The target was a bacterial PRC-barrel domain-containing protein, with the sequence MRLSDENLRGRTVIGSDGRAVGEIAALFLDSDTWSLESLRVKLRKDIADELGASRTMFHAGIVEIPVRLIQSVADAVVLSVPVGGLRDVLPGEGEPASAH

The starting binder was a nanobody (VHH), with the sequence EVQLVESGGGLVQPGGSLRLSCAASGFTSSNYITAWFRQAPGKEREGVSGIFIALGATYYADSVKGRFTISSDNAKNTVYLQMNSLRPEDTAVYYCARKVLTGTGVGHLPTEEYWGKGTLVTVSS

In silico complex, binder last:
């Protein structure tokens, strides 16, 4: 079970390549440990279209990014992977590209 | 030296209020969740409320929603838990914890947790 945030202020999510991914829509904590578990991110349309060309899950325009992909949190949330790398790591940790 | 110090516990009648404080010192990062946990005798420790200060996100266990409010005073590096409409089942030692988000790939390791010594809250008539 997960804890949902209250009073969240929006922040831009940026890939390690400096490209904007979208905005945080929610932050979830693990209900047992109260540690940050994941982010729900509303994708920018251009990002959803770009990633959706190779993986249809991105067409919904909302993704969940596990905490292990967060590099830093400040004025923006910076991911440890470039924007394009999201298609390789979601859903599931470290899953290689399916084209092979 | 990193320290978290809780205060504000005490004895209060059912329906009363208390305000807990968690004062922090020695921390240099704002990438953390400050959370209140409580443990009653013979029970497992449970989360009560939390705040991710950098993003302003707040969290509450279902059992305390509407009665407890978490807030922060960043100038004093202090997190508060306002506890209203207290019930006997809220009796516990309350601990403040800080869960530091450090780097990539390993956000949940216990070694990145810091805990205070606790403050006792007793709700009894």
């Amino acid at each position: 079970m997960r804890l949902s945030d209250e009073n969240l202020r929006g922040r831009t999510v940026i890939g390690s390549d400096g490209r904007a991914v979208g905005e945080i829509a929610a932050l979830f904590l693990d209900s047992d440990t109260w540690s940050l578990e994941s982010l729900r991110v509303k994708l920018r349309k251009d990002i959803a279209d770009e990633l959706g060309a190779s993986r249809t899950m991105f067409h919904a325009g909302i993704v969940e990014i596990p905490v292990r992909l967060i590099q830093s949190v400040a004025d923006a949330v910076v991911l440890s992977v470039p924007v394009g790398g999201l298609r390789d790591v979601l859903p599931g940790e470290g899953e290689p590209a399916s084209a092979h | 030296e990193v320290q978290l110090v809780e205060s504000g516990g005490g004895l209060v009648q059912p329906g009363g209020s208390l305000r807990l404080s968690c004062a922090a010192s020695g921390f240099t990062s704002s990438n953390y969740i400050t959370a209140w946990f409580r443990q009653a005798p013979g029970k497992e420790r449970e989360g009560v409320s939390g705040i991710f200060i950098a993003l302003g996100a707040t969290y509450y266990a279902d059992s305390v929603k509407g009665r407890f409010t978490i807030s922060s005073d960043n100038a004093k590096n202090t997190v508060y838990l306002q506890m209203n409409s207290l019930r006997p089942e809220d009796t516990a030692v309350y601990y403040c914890a800080r869960k530091v988000l450090t780097g990539t790939g390993v956000g949940h390791l216990p070694t990145e947790e810091y805990w205070g010594k606790g403050t006792l809250v007793t709700v009894s008539s």

Residues are numbered sequentially along each chain, not by an antibody scheme. The site combined hydrophobic target strand residues, including Leu3, Ile24, Leu27, Leu29 and Val73, with loops spanning Asp5 to Arg11 and Thr33 to Leu36. The nanobody met it with all three CDRs and part of its framework, with binder Tyr59 lying across target Leu3, Ser4, Asp5, Leu27, Leu29 and Trp34. All structures and effects described here came from computed comparisons of predicted interfaces, and none was measured. Each design was one edit to the working design, the best nanobody obtained up to that point.

The Phe52→Ile edit in CDR2 seemed to help predicted binding and was carried forward. Phenylalanine had rested against target Val73, whereas isoleucine only grazed Leu27. Binder Ser30 gained a hydrogen bond to the target's Val73 backbone, and binder Phe37 and Ala54 reached target Thr33 and Ala74, while Asn31, Ile33 and Ala35 lost some packing. The smaller side chain may have let the surrounding loops settle more favorably.

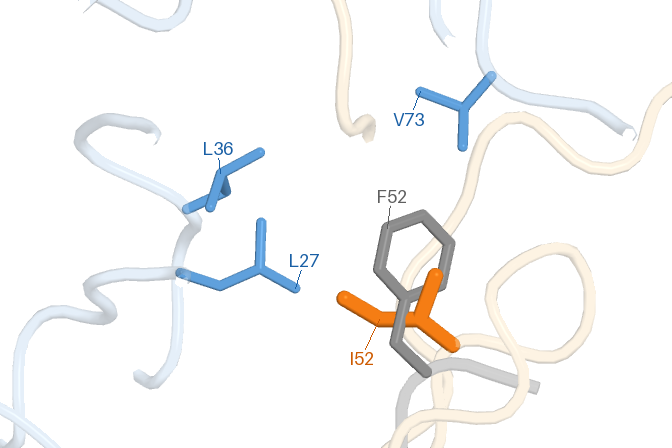
Phe52→Ile near target Leu27, Leu36 and Val73, with the old side chain in gray, the new one in orange and target residues in blue. Each close-up shows one of several predicted models, with close polar atoms joined by dashes; the text counts only contacts that most of the models share.

Introduced into the working design, Gly103→Phe in CDR3 produced a predicted loss in binding and was set aside. Glycine had formed backbone-to-backbone hydrogen bonds with target Val67 and Ile70. Phenylalanine instead leaned on Gln71 and Ser72, and neighboring binder Thr102 lost its contact with Ile70. The added surface apparently could not repay the loss of a close backbone approach.

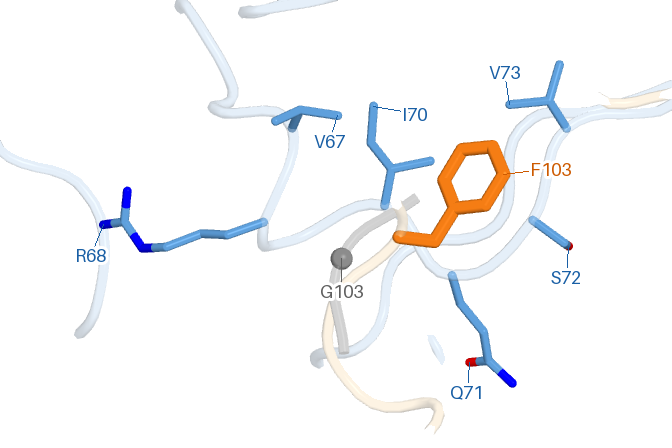
Gly103→Phe beside target Val67, Ile70, Gln71 and Ser72.

Introducing Ser30→Phe into CDR1 kept the predicted affinity about the same, so serine remained. Its hydrogen bond to the target's Val73 backbone gave way to a glancing contact with that residue, and binder Ala54 lost its packing against target Ala74. Neither interaction seemed essential.

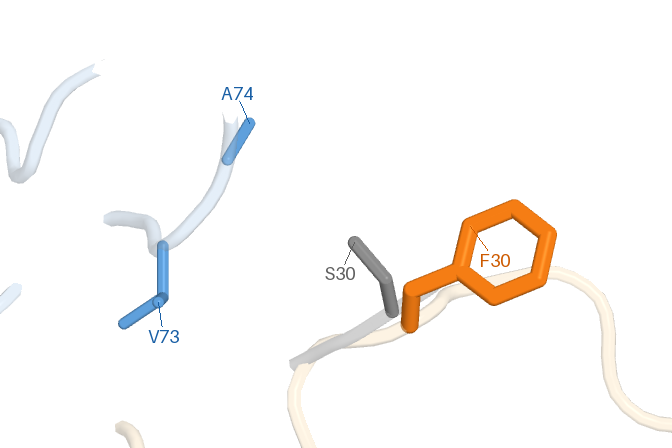
Ser30→Phe near target Val73 and Ala74.

When Ile52→Leu was modeled in CDR2, the complex was destabilized, and isoleucine was retained. Both isomers merely brushed target Leu27, but with leucine, binder Gly103 lost its hydrogen bond to target Val67, and Thr102 and Phe37 lost contacts, although Ile33 gained one. Isoleucine branches closer to the backbone, and that shape may have positioned the binder's loops better.

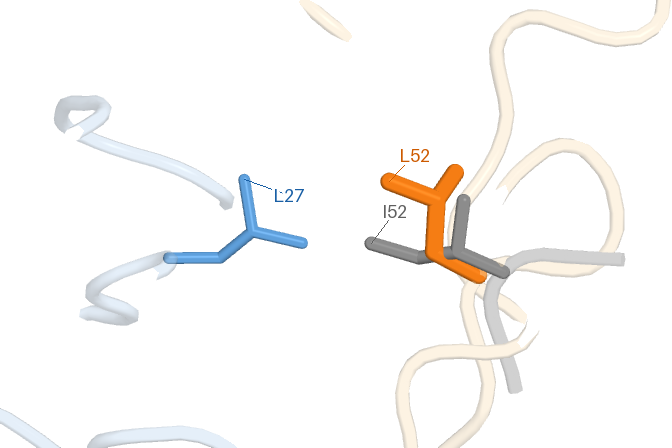
Ile52→Leu beside target Leu27.

Against the target, the Gly103→Trp form was predicted to perform far worse than the working design and was discarded. This CDR3 variant could not be placed reliably, so its contacts were unknown. As with phenylalanine, a large ring probably obstructed the approach that let glycine bond to the backbone of target Val67 and Ile70.

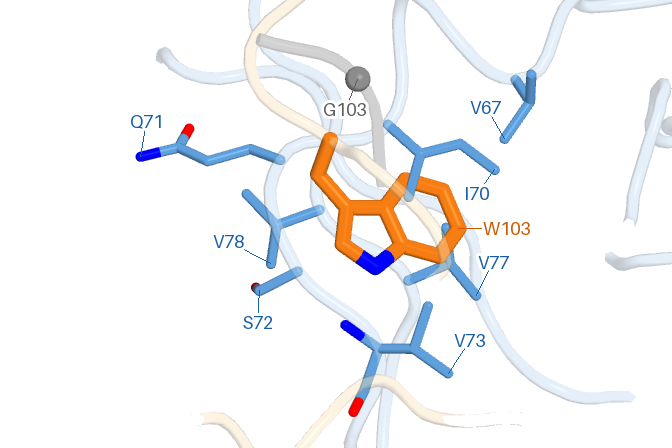
Gly103→Trp laid onto the earlier design's pose, near target Val67, Ile70, Gln71 and Val73.

Ile33→Phe in CDR1 appeared to impair predicted binding and was not kept. Isoleucine had lain against target Leu29, and phenylalanine preserved that contact while also reaching Trp34. The contacts alone did not explain the loss, though the flat ring may have fitted the space less comfortably.

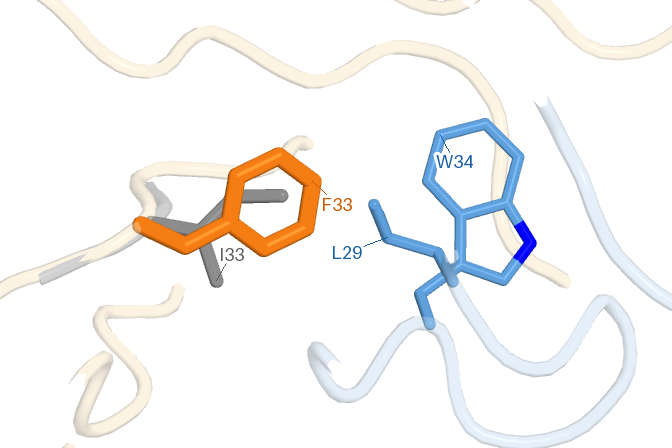
Ile33→Phe with target Leu29 and Trp34.

The Gly50→Asn edit in CDR2 seemed to hurt predicted binding severely, and glycine stayed. Glycine had been in faint contact with target Trp34, while the variant yielded no trustworthy arrangement of the complex. There may have been too little room for a side chain beside the indole ring.

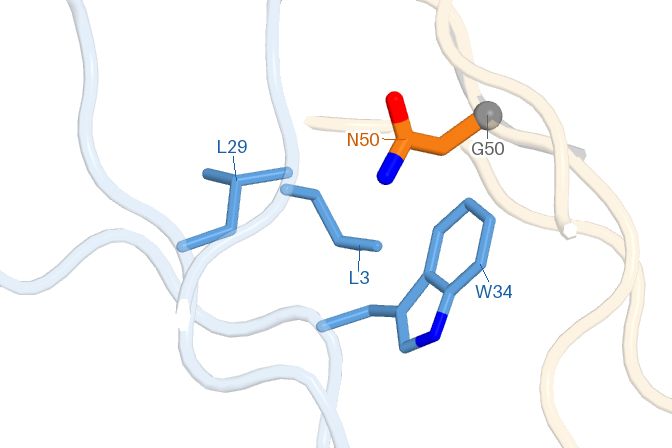
Gly50→Asn laid onto the earlier design's pose, near target Leu3, Leu29 and Trp34.

In the working design, Ala57→Tyr in CDR2 produced a large predicted loss in binding and was dropped. Alanine had lightly touched target Asp5 and Leu27. With tyrosine the binding mode became uncertain, plausibly because the ring crowded the target's N-terminal segment.

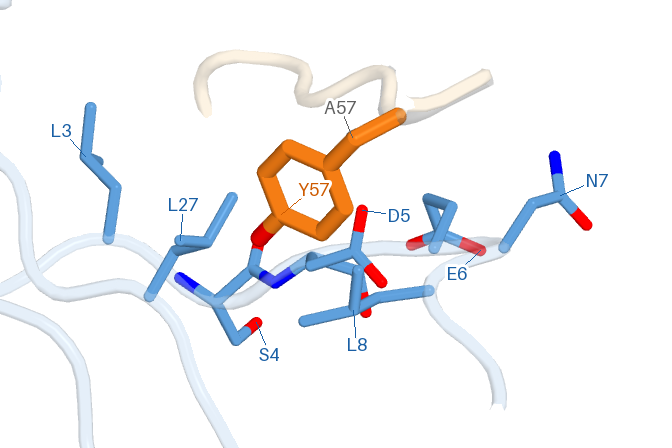
Ala57→Tyr laid onto the earlier design's pose, near target Asp5, Glu6, Leu8 and Leu27.

Introducing Leu101→Ile into CDR3 raised the predicted affinity, and this became the working design. Both side chains nestled against target Leu36 and Val73, while binder Ser30 lost its hydrogen bond and Ala54 its packing against target Ala74. No new contact accounted for the gain. Isoleucine may simply have matched the hydrophobic patch better or steadied the loop.

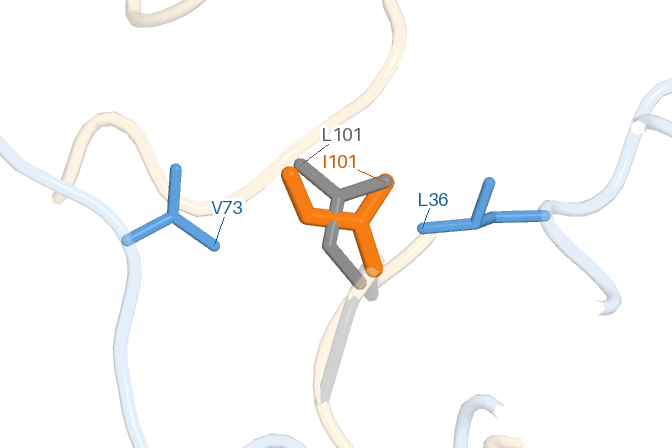
Leu101→Ile against target Leu36 and Val73.

When Ala54→Ile was modeled in CDR2, the stability of the complex was essentially unaffected, and alanine was kept. Alanine had skimmed target Arg11, Val73 and Ala74. Isoleucine sat more firmly on the latter two and hydrogen-bonded to Arg11 through its own backbone, but a salt bridge between binder Lys65 and target Glu6 disappeared. These changes may have offset one another.

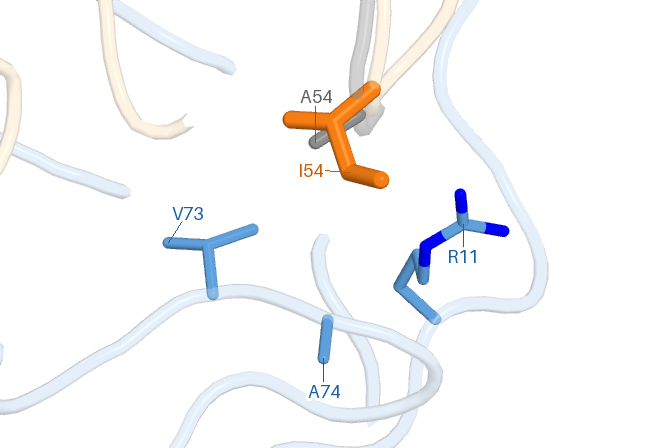
Ala54→Ile with target Arg11, Val73 and Ala74.

The Gly107→Asn form was predicted to perform on a par with the working design and was not adopted. Neither residue at this CDR3 position made lasting contact with the target, which probably explained the tolerance.

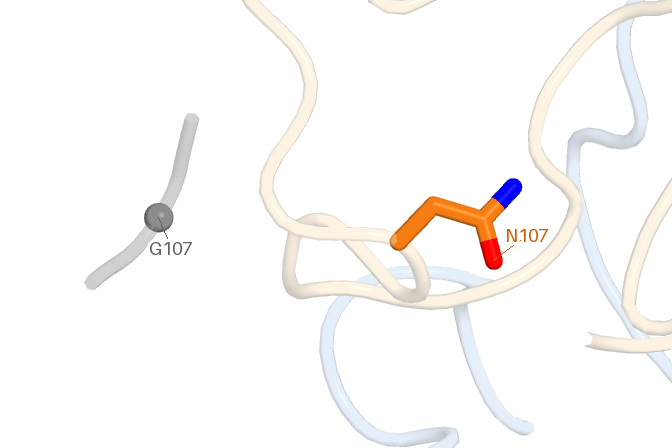
Gly107→Asn, with the old binder laid onto the new pose and no target residue close enough to be drawn.

Ala54→Gly in CDR2 appeared to impair predicted binding greatly and was rejected. Alanine's contacts with target Arg11, Val73 and Ala74 had been light, yet without its methyl group no dependable complex emerged. Since isoleucine had been tolerated, the position may have needed some nonpolar surface, or a backbone less flexible than glycine's.

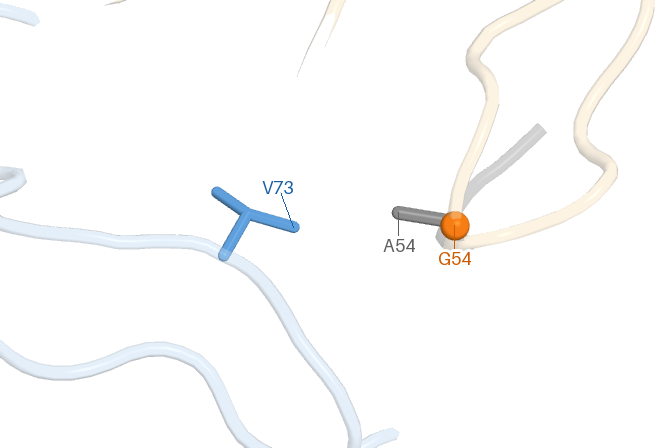
Ala54→Gly laid onto the earlier design's pose, near target Val73.

The Lys99→Asn edit in CDR3 seemed to do substantial harm to predicted binding, so lysine remained. It had donated a hydrogen bond to the backbone of target Thr33, whereas the variant's placement was unresolved. Asparagine, shorter and uncharged, was probably unable to reach the same carbonyl.

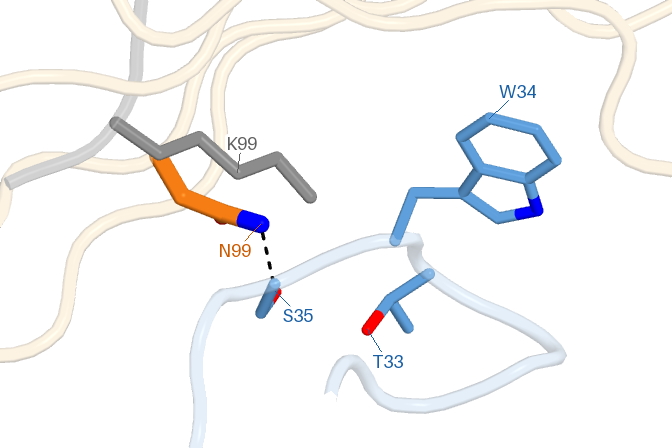
Lys99→Asn near target Thr33, Trp34 and Ser35.

Applied to the working design, Ala54→Lys in CDR2 produced a steep predicted loss in binding and was abandoned. No reliable model showed what replaced alanine's light contacts. Size alone was an unlikely cause, given the isoleucine result. A positive charge may have been unwelcome near target Arg11 and the nonpolar Val73 and Ala74.

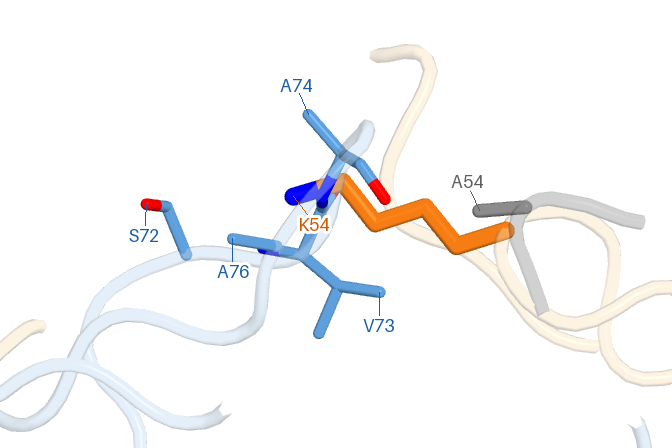
Ala54→Lys laid onto the earlier design's pose, near target Ser72, Val73 and Ala74.

Introducing Gly50→Phe into CDR2 sharply lowered the predicted affinity, and glycine was again retained. As with asparagine, the nanobody found no well-defined position on the target. That polar and aromatic replacements fared alike suggested a shortage of space beside target Trp34, rather than a preference in polarity.

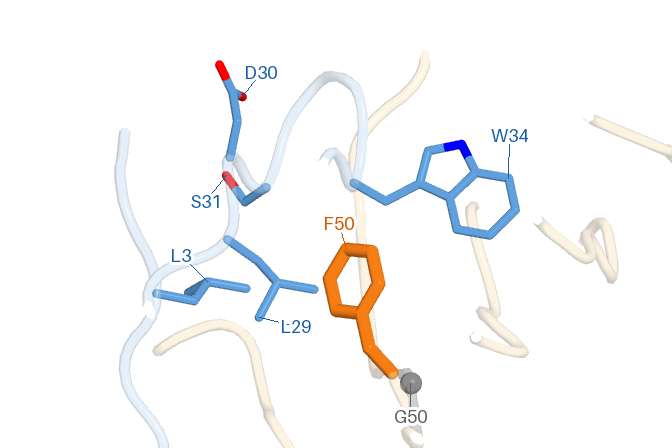
Gly50→Phe near target Leu3, Leu29 and Trp34.

When Ala35→Leu was modeled in CDR1, the complex was stabilized, and the edit joined the working design. Alanine had scarcely reached target Trp34, whereas leucine lay against it. Binder Ala61 also met Trp34, and Lys99 gained a hydrogen bond to target Ser35. Binder Tyr59 gave up its contact with Trp34 but bonded to the target's Leu27 backbone. Leucine probably filled a gap beside the indole with suitably hydrophobic surface.

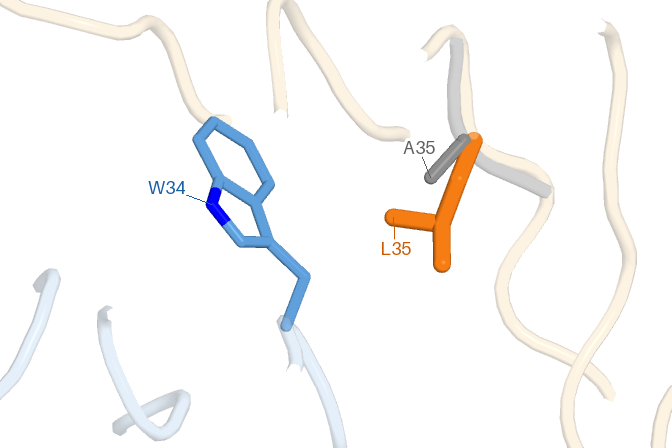
Ala35→Leu against target Trp34.

The Leu55→Phe form was predicted to perform far worse than the working design and was not carried forward. This CDR2 leucine had sat among target Arg11, Ile24, Leu27 and Val73, with a backbone-to-backbone hydrogen bond to Arg9. Phenylalanine kept all of these and reached Val77, while binder Thr102 lost contact with target Gln71. The contacts did not explain so large a loss, but the ring may have overfilled the pocket.

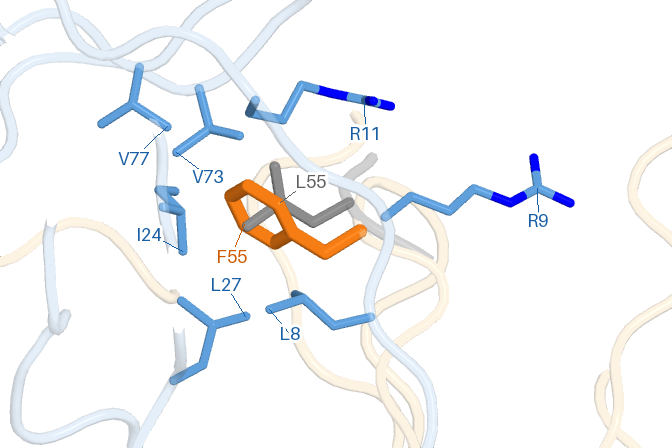
Leu55→Phe among target Arg9, Arg11, Ile24, Leu27, Val73 and Val77.

Ile33→Val in CDR1 appeared to impair predicted binding markedly, and isoleucine was kept. Shorter by one carbon, valine lost the contact with target Leu29 and made no other persistent one. Binder Thr102 also parted from target Ser72, and Gly103 lost its hydrogen bond to target Val67. Together with the phenylalanine result, this suggested a space closely matched to isoleucine.

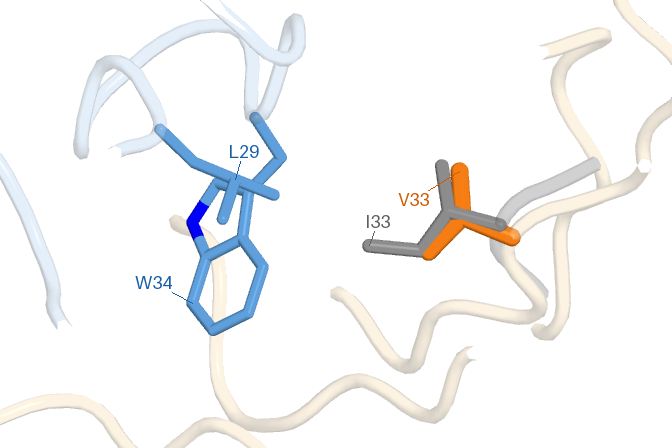
Ile33→Val near target Leu29 and Trp34.

The best design overall combined Phe52→Ile, Leu101→Ile and Ala35→Leu. It was predicted to bind far better than the starting nanobody, with a confidently modeled interface, and its sequence was EVQLVESGGGLVQPGGSLRLSCAASGFTSSNYITLWFRQAPGKEREGVSGIIIALGATYYADSVKGRFTISSDNAKNTVYLQMNSLRPEDTAVYYCARKVITGTGVGHLPTEEYWGKGTLVTVSS

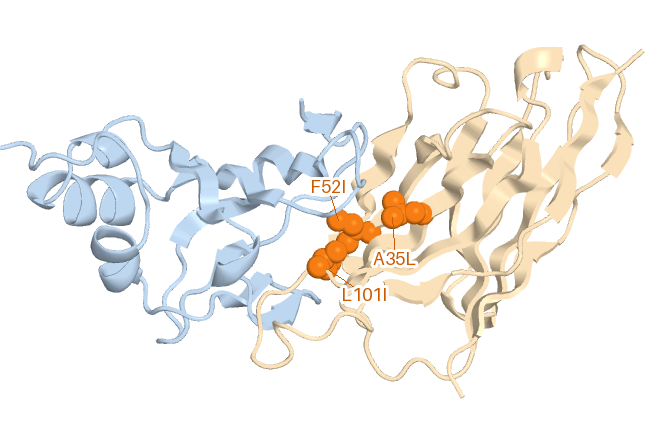
The final complex, with the target in pale blue, the binder in pale orange and the side chains that differ from the start as orange spheres.

For this target, the predictions favored closely fitted aliphatic side chains on the binder: Ile33 against target Leu29, Leu35 against Trp34, Ile101 against Leu36 and Val73, and Leu55 in the pocket of Arg11, Ile24, Leu27 and Val73. Isoleucine was also preferred at binder position 52, despite little direct contact. Binder Tyr59 and Phe37 supplied aromatic contacts, although neither was varied.

The favored polar interactions largely involved the target's backbone, with binder Lys99 reaching Thr33 and Gly103 pairing with Val67 and Ile70. The models preferred glycine at binder positions 50 and 103, alanine at 57, and alanine or isoleucine at 54, while positions 30 and 107 tolerated the edits tried. They disfavored new aromatic rings at 33, 50, 55, 57 and 103, shorter side chains at 33 and 99, asparagine at 50, and glycine or lysine at 54.